Substitutions in a minibinder against Chromobacterium FliT

A lone tryptophan sits among the leucines and charged side chains of a largely helical site on the target, the flagellar protein FliT from Chromobacterium. Every structure and outcome described here is a computed prediction, untested by experiment.

The target sequence is: MPLEQLVVELEALTPQVSAAVSAKDYERFNALQAQQEKLMSRLLASLTQETLSGLEEAQRDRLRELVRRREEIQADLVQWSEALRSELVLINQSSRVLKHYR

The starting binder, 79 residues long, is: MIDEEIIEKLIKKAKDGDEFSEEEEELAEEFLKEMDDRMMQLLKKYLELLVILFKNFGSDDLKALVEKYLKELNEIKKQ

Folding the sequences together gives this model.
Amino acid sequence: MPLEQLVVELEALTPQVSAAVSAKDYERFNALQAQQEKLMSRLLASLTQETLSGLEEAQRDRLRELVRRREEIQADLVQWSEALRSELVLINQSSRVLKHYR
Amino acid sequence: MIDEEIIEKLIKKAKDGDEFSEEEEELAEEFLKEMDDRMMQLLKKYLELLVILFKNFGSDDLKALVEKYLKELNEIKKQ
Repeated sequence: MPLEQLVVELEALTPQVSAAVSAKDYERFNALQAQQEKLMSRLLASLTQETLSGLEEAQRDRLRELVRRREEIQADLVQWSEALRSELVLINQSSRVLKHYR
Repeated sequence: MIDEEIIEKLIKKAKDGDEFSEEEEELAEEFLKEMDDRMMQLLKKYLELLVILFKNFGSDDLKALVEKYLKELNEIKKQ
């Protein structure tokens, strides 16, 4: 698999993950994250010392930007996970407490 | 893999104040664990890439990014 194709696909996925979170599209989110994991595994496997030594400066910059952009959305992903946990766990605990006093 | 449609129904049920069955509680906890685990595994892969870049083509701005990734990993582990 060419390194450049992996990078192009990964560059396209990060904003799609963010969009799925904004739309609360859990099925899309899960599919996109599975695809990210597969592509990242292939990318990491392709970065042998031979490949690294042959990277042009522009290719190095694209890889740095890929990592930076993923970090930029990470807080949104954590916030969404915490909101889902609050919806599913904390609200349910409140319902149980009220039931027990009734 | 837990279906989005099931989770949407559970969220609605929780908002309505209805009690979850034991099966529904297990589904909700399983979904939350799977989501956190996937985010952690992905963040680790991006951190691995970042470390490779820093070791081979290092710059000062990547040091700050490594620290941000490590903090994000710790936040997920707290979940």

1. What does E72→F do in the binder's third helix? The mutant is predicted to bind more tightly and becomes the running best. The glutamate lies against target Q74, close to the like charge of target E71, whereas phenylalanine rests on target E71, Q74, A75 and V78. Relief of charge repulsion, broader packing or both could account for the gain.

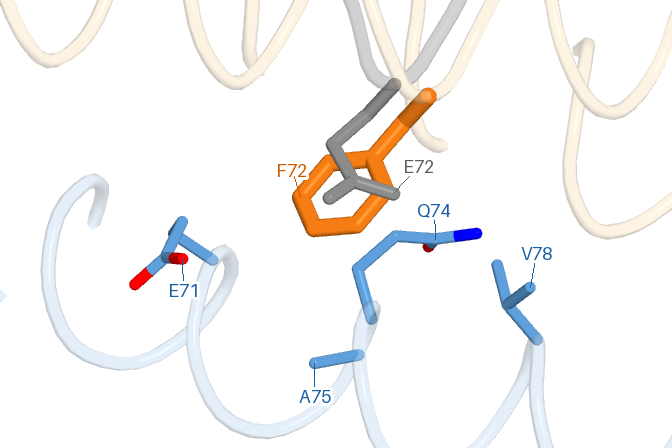
E72→F is shown with the old side chain in gray, the new one in orange and target E71, Q74, A75 and V78 in blue. Here and below, any dashes link polar atoms that lie close in one sampled model; the text counts only contacts that most of the models share.

2. How does M39→N fare in the binder's second helix? Predicted affinity is about the same, so methionine stays. Both side chains touch target L77, and asparagine adds a hydrogen bond to target R70. Nearby, binder M35 and R38 lose packing against target S81 and N30 respectively, so gains and losses may cancel.

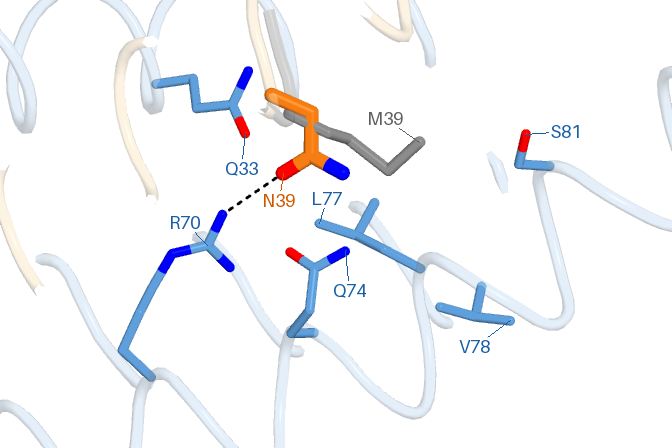
M39→N is shown with target R70, Q74 and L77.

3. What follows from reversing a charge in the second helix with E34→R? The substitution is predicted to be tolerated, but is not kept. Neither side chain has a lasting contact with the target, which probably explains why the charge matters little.

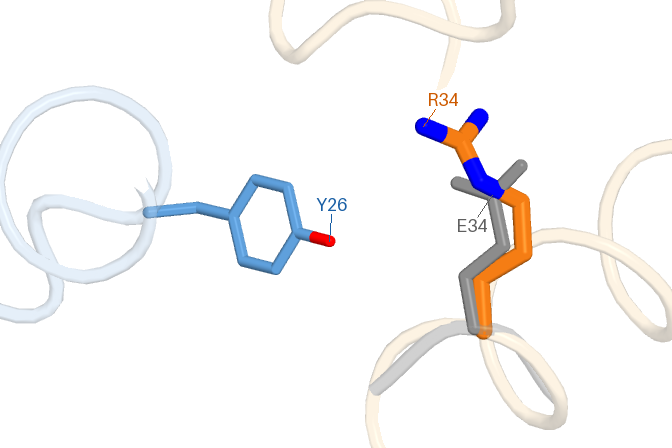
E34→R is shown with target Y26.

4. Does Q41→H, further along that helix, alter binding? The predicted effect is neutral, and the running best stands. Glutamine only grazes target E37, while histidine lies against it and forms a hydrogen bond. Such a bond may do little more than replace those the same groups make with water.

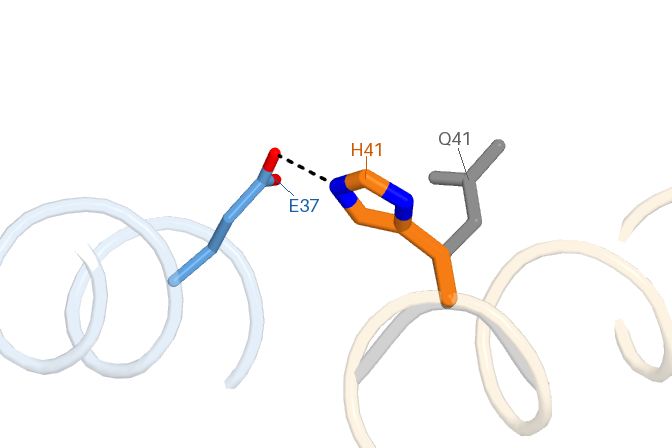
Q41→H is shown beside target E37.

5. What happens when D18→S removes a charge from a binder loop? Predicted affinity hardly moves, and aspartate is retained. Neither residue engages the target steadily in this comparison, so there appears to be little to gain or lose.

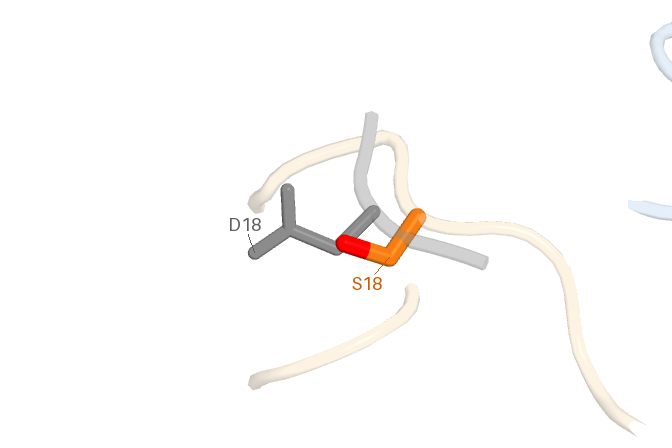
D18→S is shown with no target residue near enough to draw.

6. How does F72→R fare in the third helix? The mutant is predicted to bind about as tightly, and phenylalanine stays. Arginine keeps contact with target Q74 and A75, gives up target V78 and forms a salt bridge with target E71. Since such different side chains serve equally, the first mutant's gain may owe much to removing the negative charge.

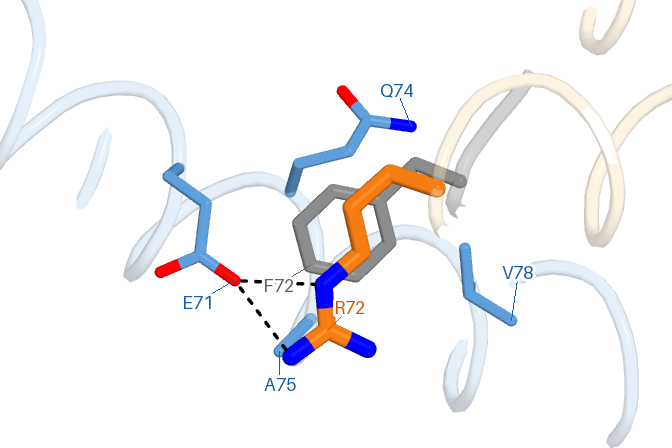
F72→R is shown with target E71, Q74, A75 and V78.

7. What does E4→N do near the start of the binder's first helix? Predicted affinity increases, and the substitution joins E72→F in the running best. Glutamate hydrogen-bonds to the backbone of target E27 but brings its charge close to the acidic target residues D25 and E27. Asparagine hydrogen-bonds to target D25 and to the backbone of target Y26 and E27, while its own backbone bonds to target E27. A short, neutral amide plausibly suits this patch by supplying hydrogen bonds without repulsion.

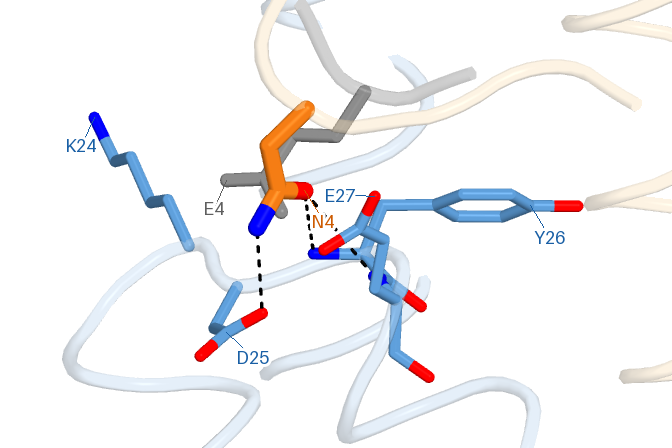
E4→N is shown with target K24, D25, Y26 and E27.

8. What comes of placing a hydrophobic side chain in the second helix with E34→I? The predicted effect is negligible, and glutamate remains. Both residues merely brush target Y26. Acidic, basic and hydrophobic residues all fare alike here, as expected at the fringe of an interface.

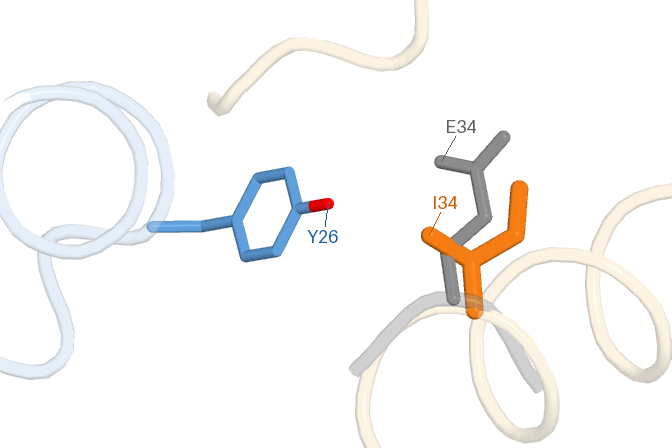
E34→I is shown with target Y26.

9. Does adding a hydroxyl with F57→Y matter at the far end of the second helix? It is predicted to be tolerated, and is not carried forward. Phenylalanine sits against target L52, L55 and R60. Tyrosine loses the contact with target L55 but hydrogen-bonds to the backbone of target L52, apparently an even trade.

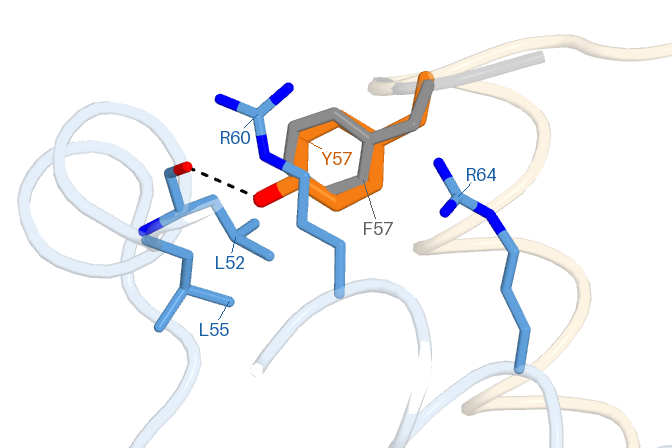
F57→Y is shown with target L52, L55, R60 and R64.

10. What does M39→N do now that the binder carries N4? The mutant is predicted to bind more weakly, so methionine stays. Here methionine touches target Q74 as well as L77, while asparagine keeps only the latter and again bonds to target R70. Binder Y69 also loses its packing on target R70. Methionine may have more to lose in this setting than in mutant 2, though the contacts do not show how a substitution at position 4 would cause that.

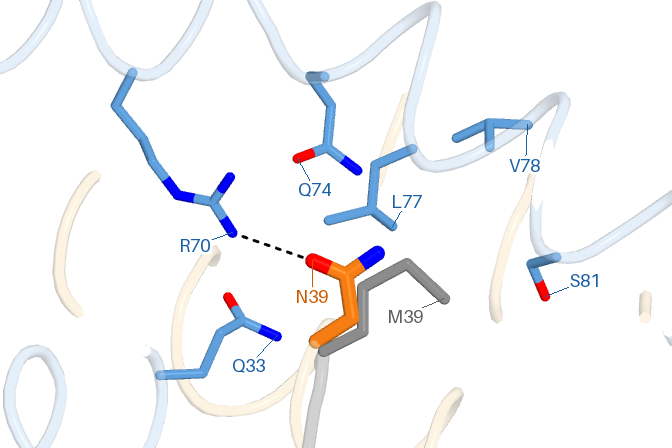
M39→N is shown with target R70, Q74, L77 and V78.

11. How does L65→Q fare in the third helix? The predicted effect is negative, and leucine is retained. Leucine nestles against target V67, R68 and E71, whereas glutamine offers just a hydrogen bond to target E71. Long charged side chains have nonpolar stems, and covering these and the valine seems to be worth more than the polar bond.

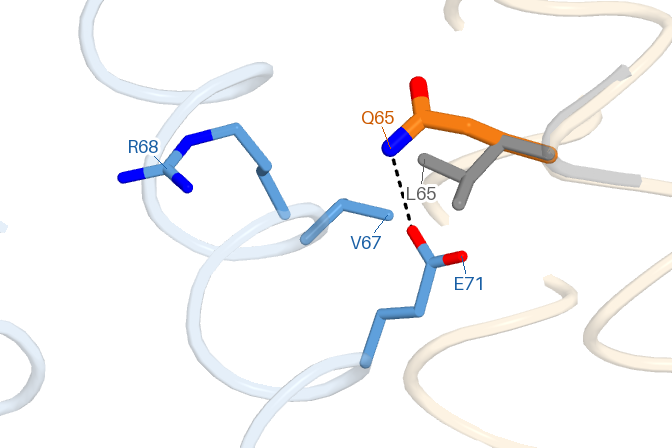
L65→Q is shown with target V67, R68 and E71.

12. What follows from F20→Y in the loop between the binder's first two helices? Predicted affinity is essentially unchanged, and so the running best stands. Phenylalanine contacts target L88 and N92, while tyrosine scarcely reaches the leucine. Binder A28 loses its contact with target L88 too. The contacts do not explain why these losses cost so little.

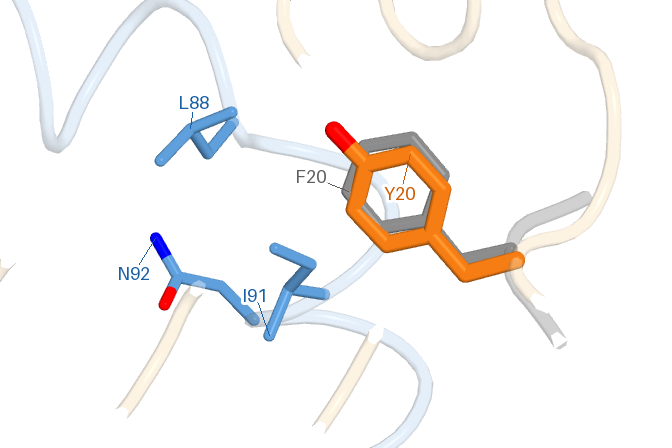
F20→Y is shown with target L88, I91 and N92.

13. What happens when I11→K puts a charge in the first helix? The mutant is predicted to bind about equally well, and isoleucine stays. Isoleucine lies on target E87 and L88. Lysine preserves the leucine contact and forms a salt bridge with the glutamate, so its long stem may stand in for the hydrophobic residue while its tip finds a partner.

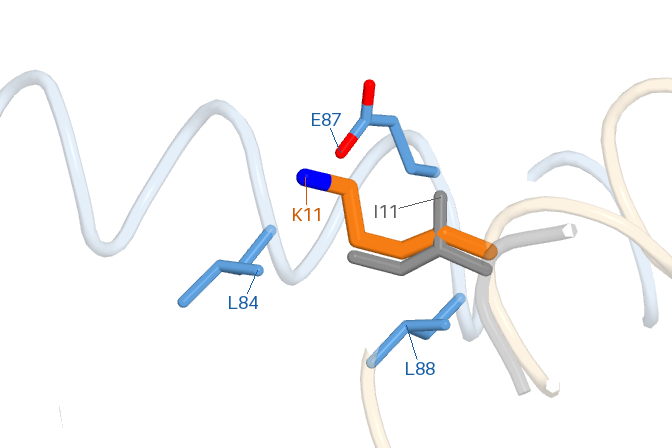
I11→K is shown with target L84, E87 and L88.

14. Does lengthening a loop side chain with D18→E change anything? The predicted effect is neutral, and aspartate remains. In the current running best it forms a salt bridge with target K99, whereas glutamate only skims target N92. That bridge seems to contribute little, perhaps because the loop is mobile.

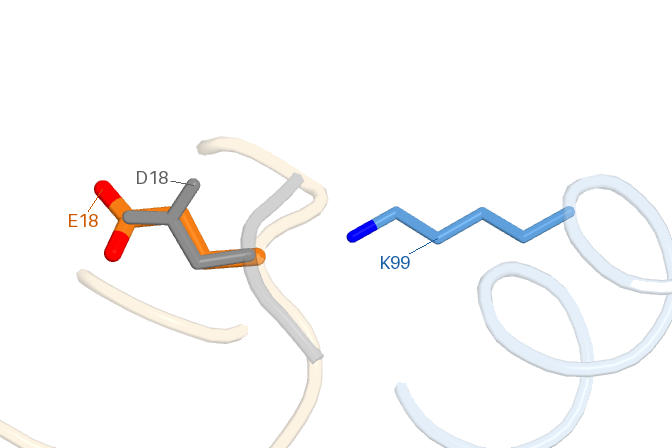
D18→E is shown with target K99.

15. What comes of removing a hydroxyl from the second helix with Y46→F? The substitution is predicted to be tolerated, though it is not adopted. The hydrogen bond to target Q36 disappears, but the ring still meets target M40, V67 and R70 and now reaches target L66. This suggests that the hydroxyl is dispensable while the ring stays packed.

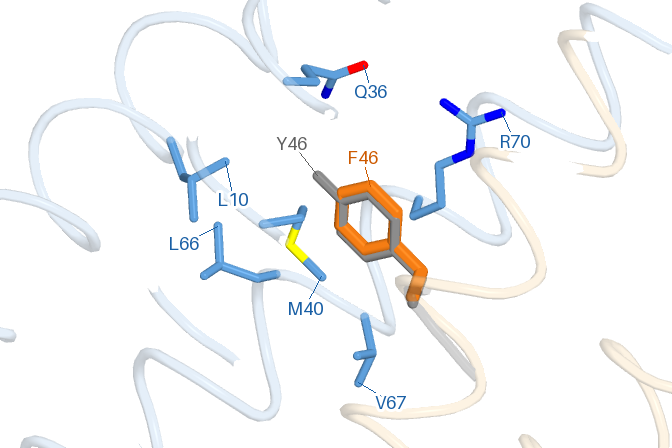
Y46→F is shown with target Q36, M40, L66, V67 and R70.

16. How does the charge reversal K68→E fare in the third helix? Predicted affinity decreases, and lysine is kept. Lysine rests against target E71, whereas glutamate puts a like charge beside it. Binder L65 and F72 also lose contact with target E71 and V78 respectively, so repulsion may loosen this stretch of helix.

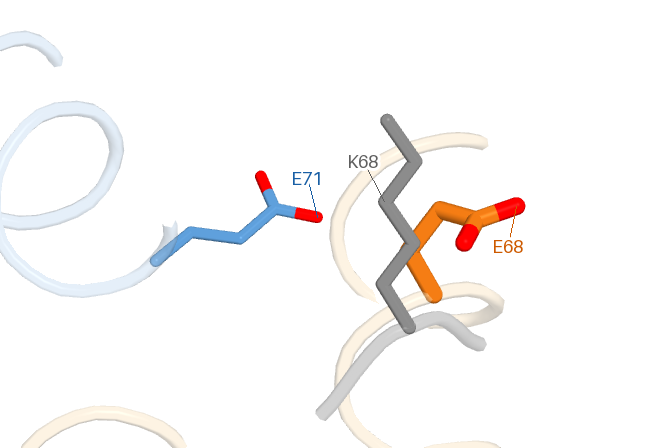
K68→E is shown beside target E71.

17. What does F72→R do with binder N4 in place? Predicted affinity is again about the same, and phenylalanine stays. Arginine lies along target E71, Q74 and A75, and its salt bridge to target E71 plausibly makes up for the lost contact with target V78.

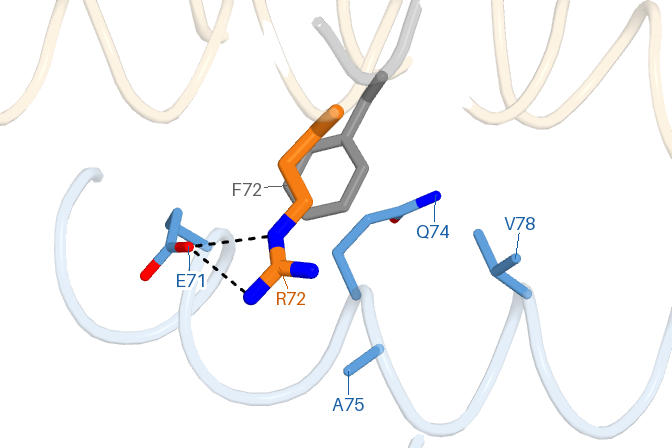
F72→R is shown among target E71, Q74, A75 and V78.

The best design overall is mutant 7, which carries E4→N and E72→F. It is predicted to bind more tightly than the starting binder, and its interface is modelled with confidence.

Its sequence is: MIDNEIIEKLIKKAKDGDEFSEEEEELAEEFLKEMDDRMMQLLKKYLELLVILFKNFGSDDLKALVEKYLKFLNEIKKQ

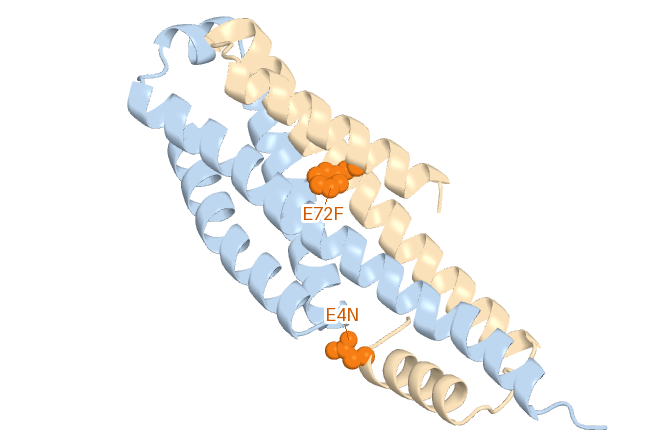
The whole final complex is shown with the target in pale blue, the binder in pale orange and the substituted binder side chains N4 and F72 as orange spheres.

The modelled interface rests on a long, mostly hydrophobic face of the binder's second helix. Binder F31, L32 and M35 gather around target L84, with M35 also reaching the tryptophan, target W80. Binder Y46 and L49 cover target M40 and V67, and binder F57 meets target L52 and L55. Positions 46 and 57 accept either phenylalanine or tyrosine, while the others in this group are untested.

The predictions favor a neutral hydrogen-bonding residue, asparagine, at binder position 4, and phenylalanine or arginine at 72. They also favor leucine over glutamine at 65 and lysine over glutamate at 68, with methionine the safer choice at 39. Binder positions 11, 18, 20, 34 and 41 tolerate the alternatives tried, without gain. The predictions argue against placing negative charge near target D25, E27 or E71, and against giving up the nonpolar packing of binder positions 39 and 65 for a hydrogen bond.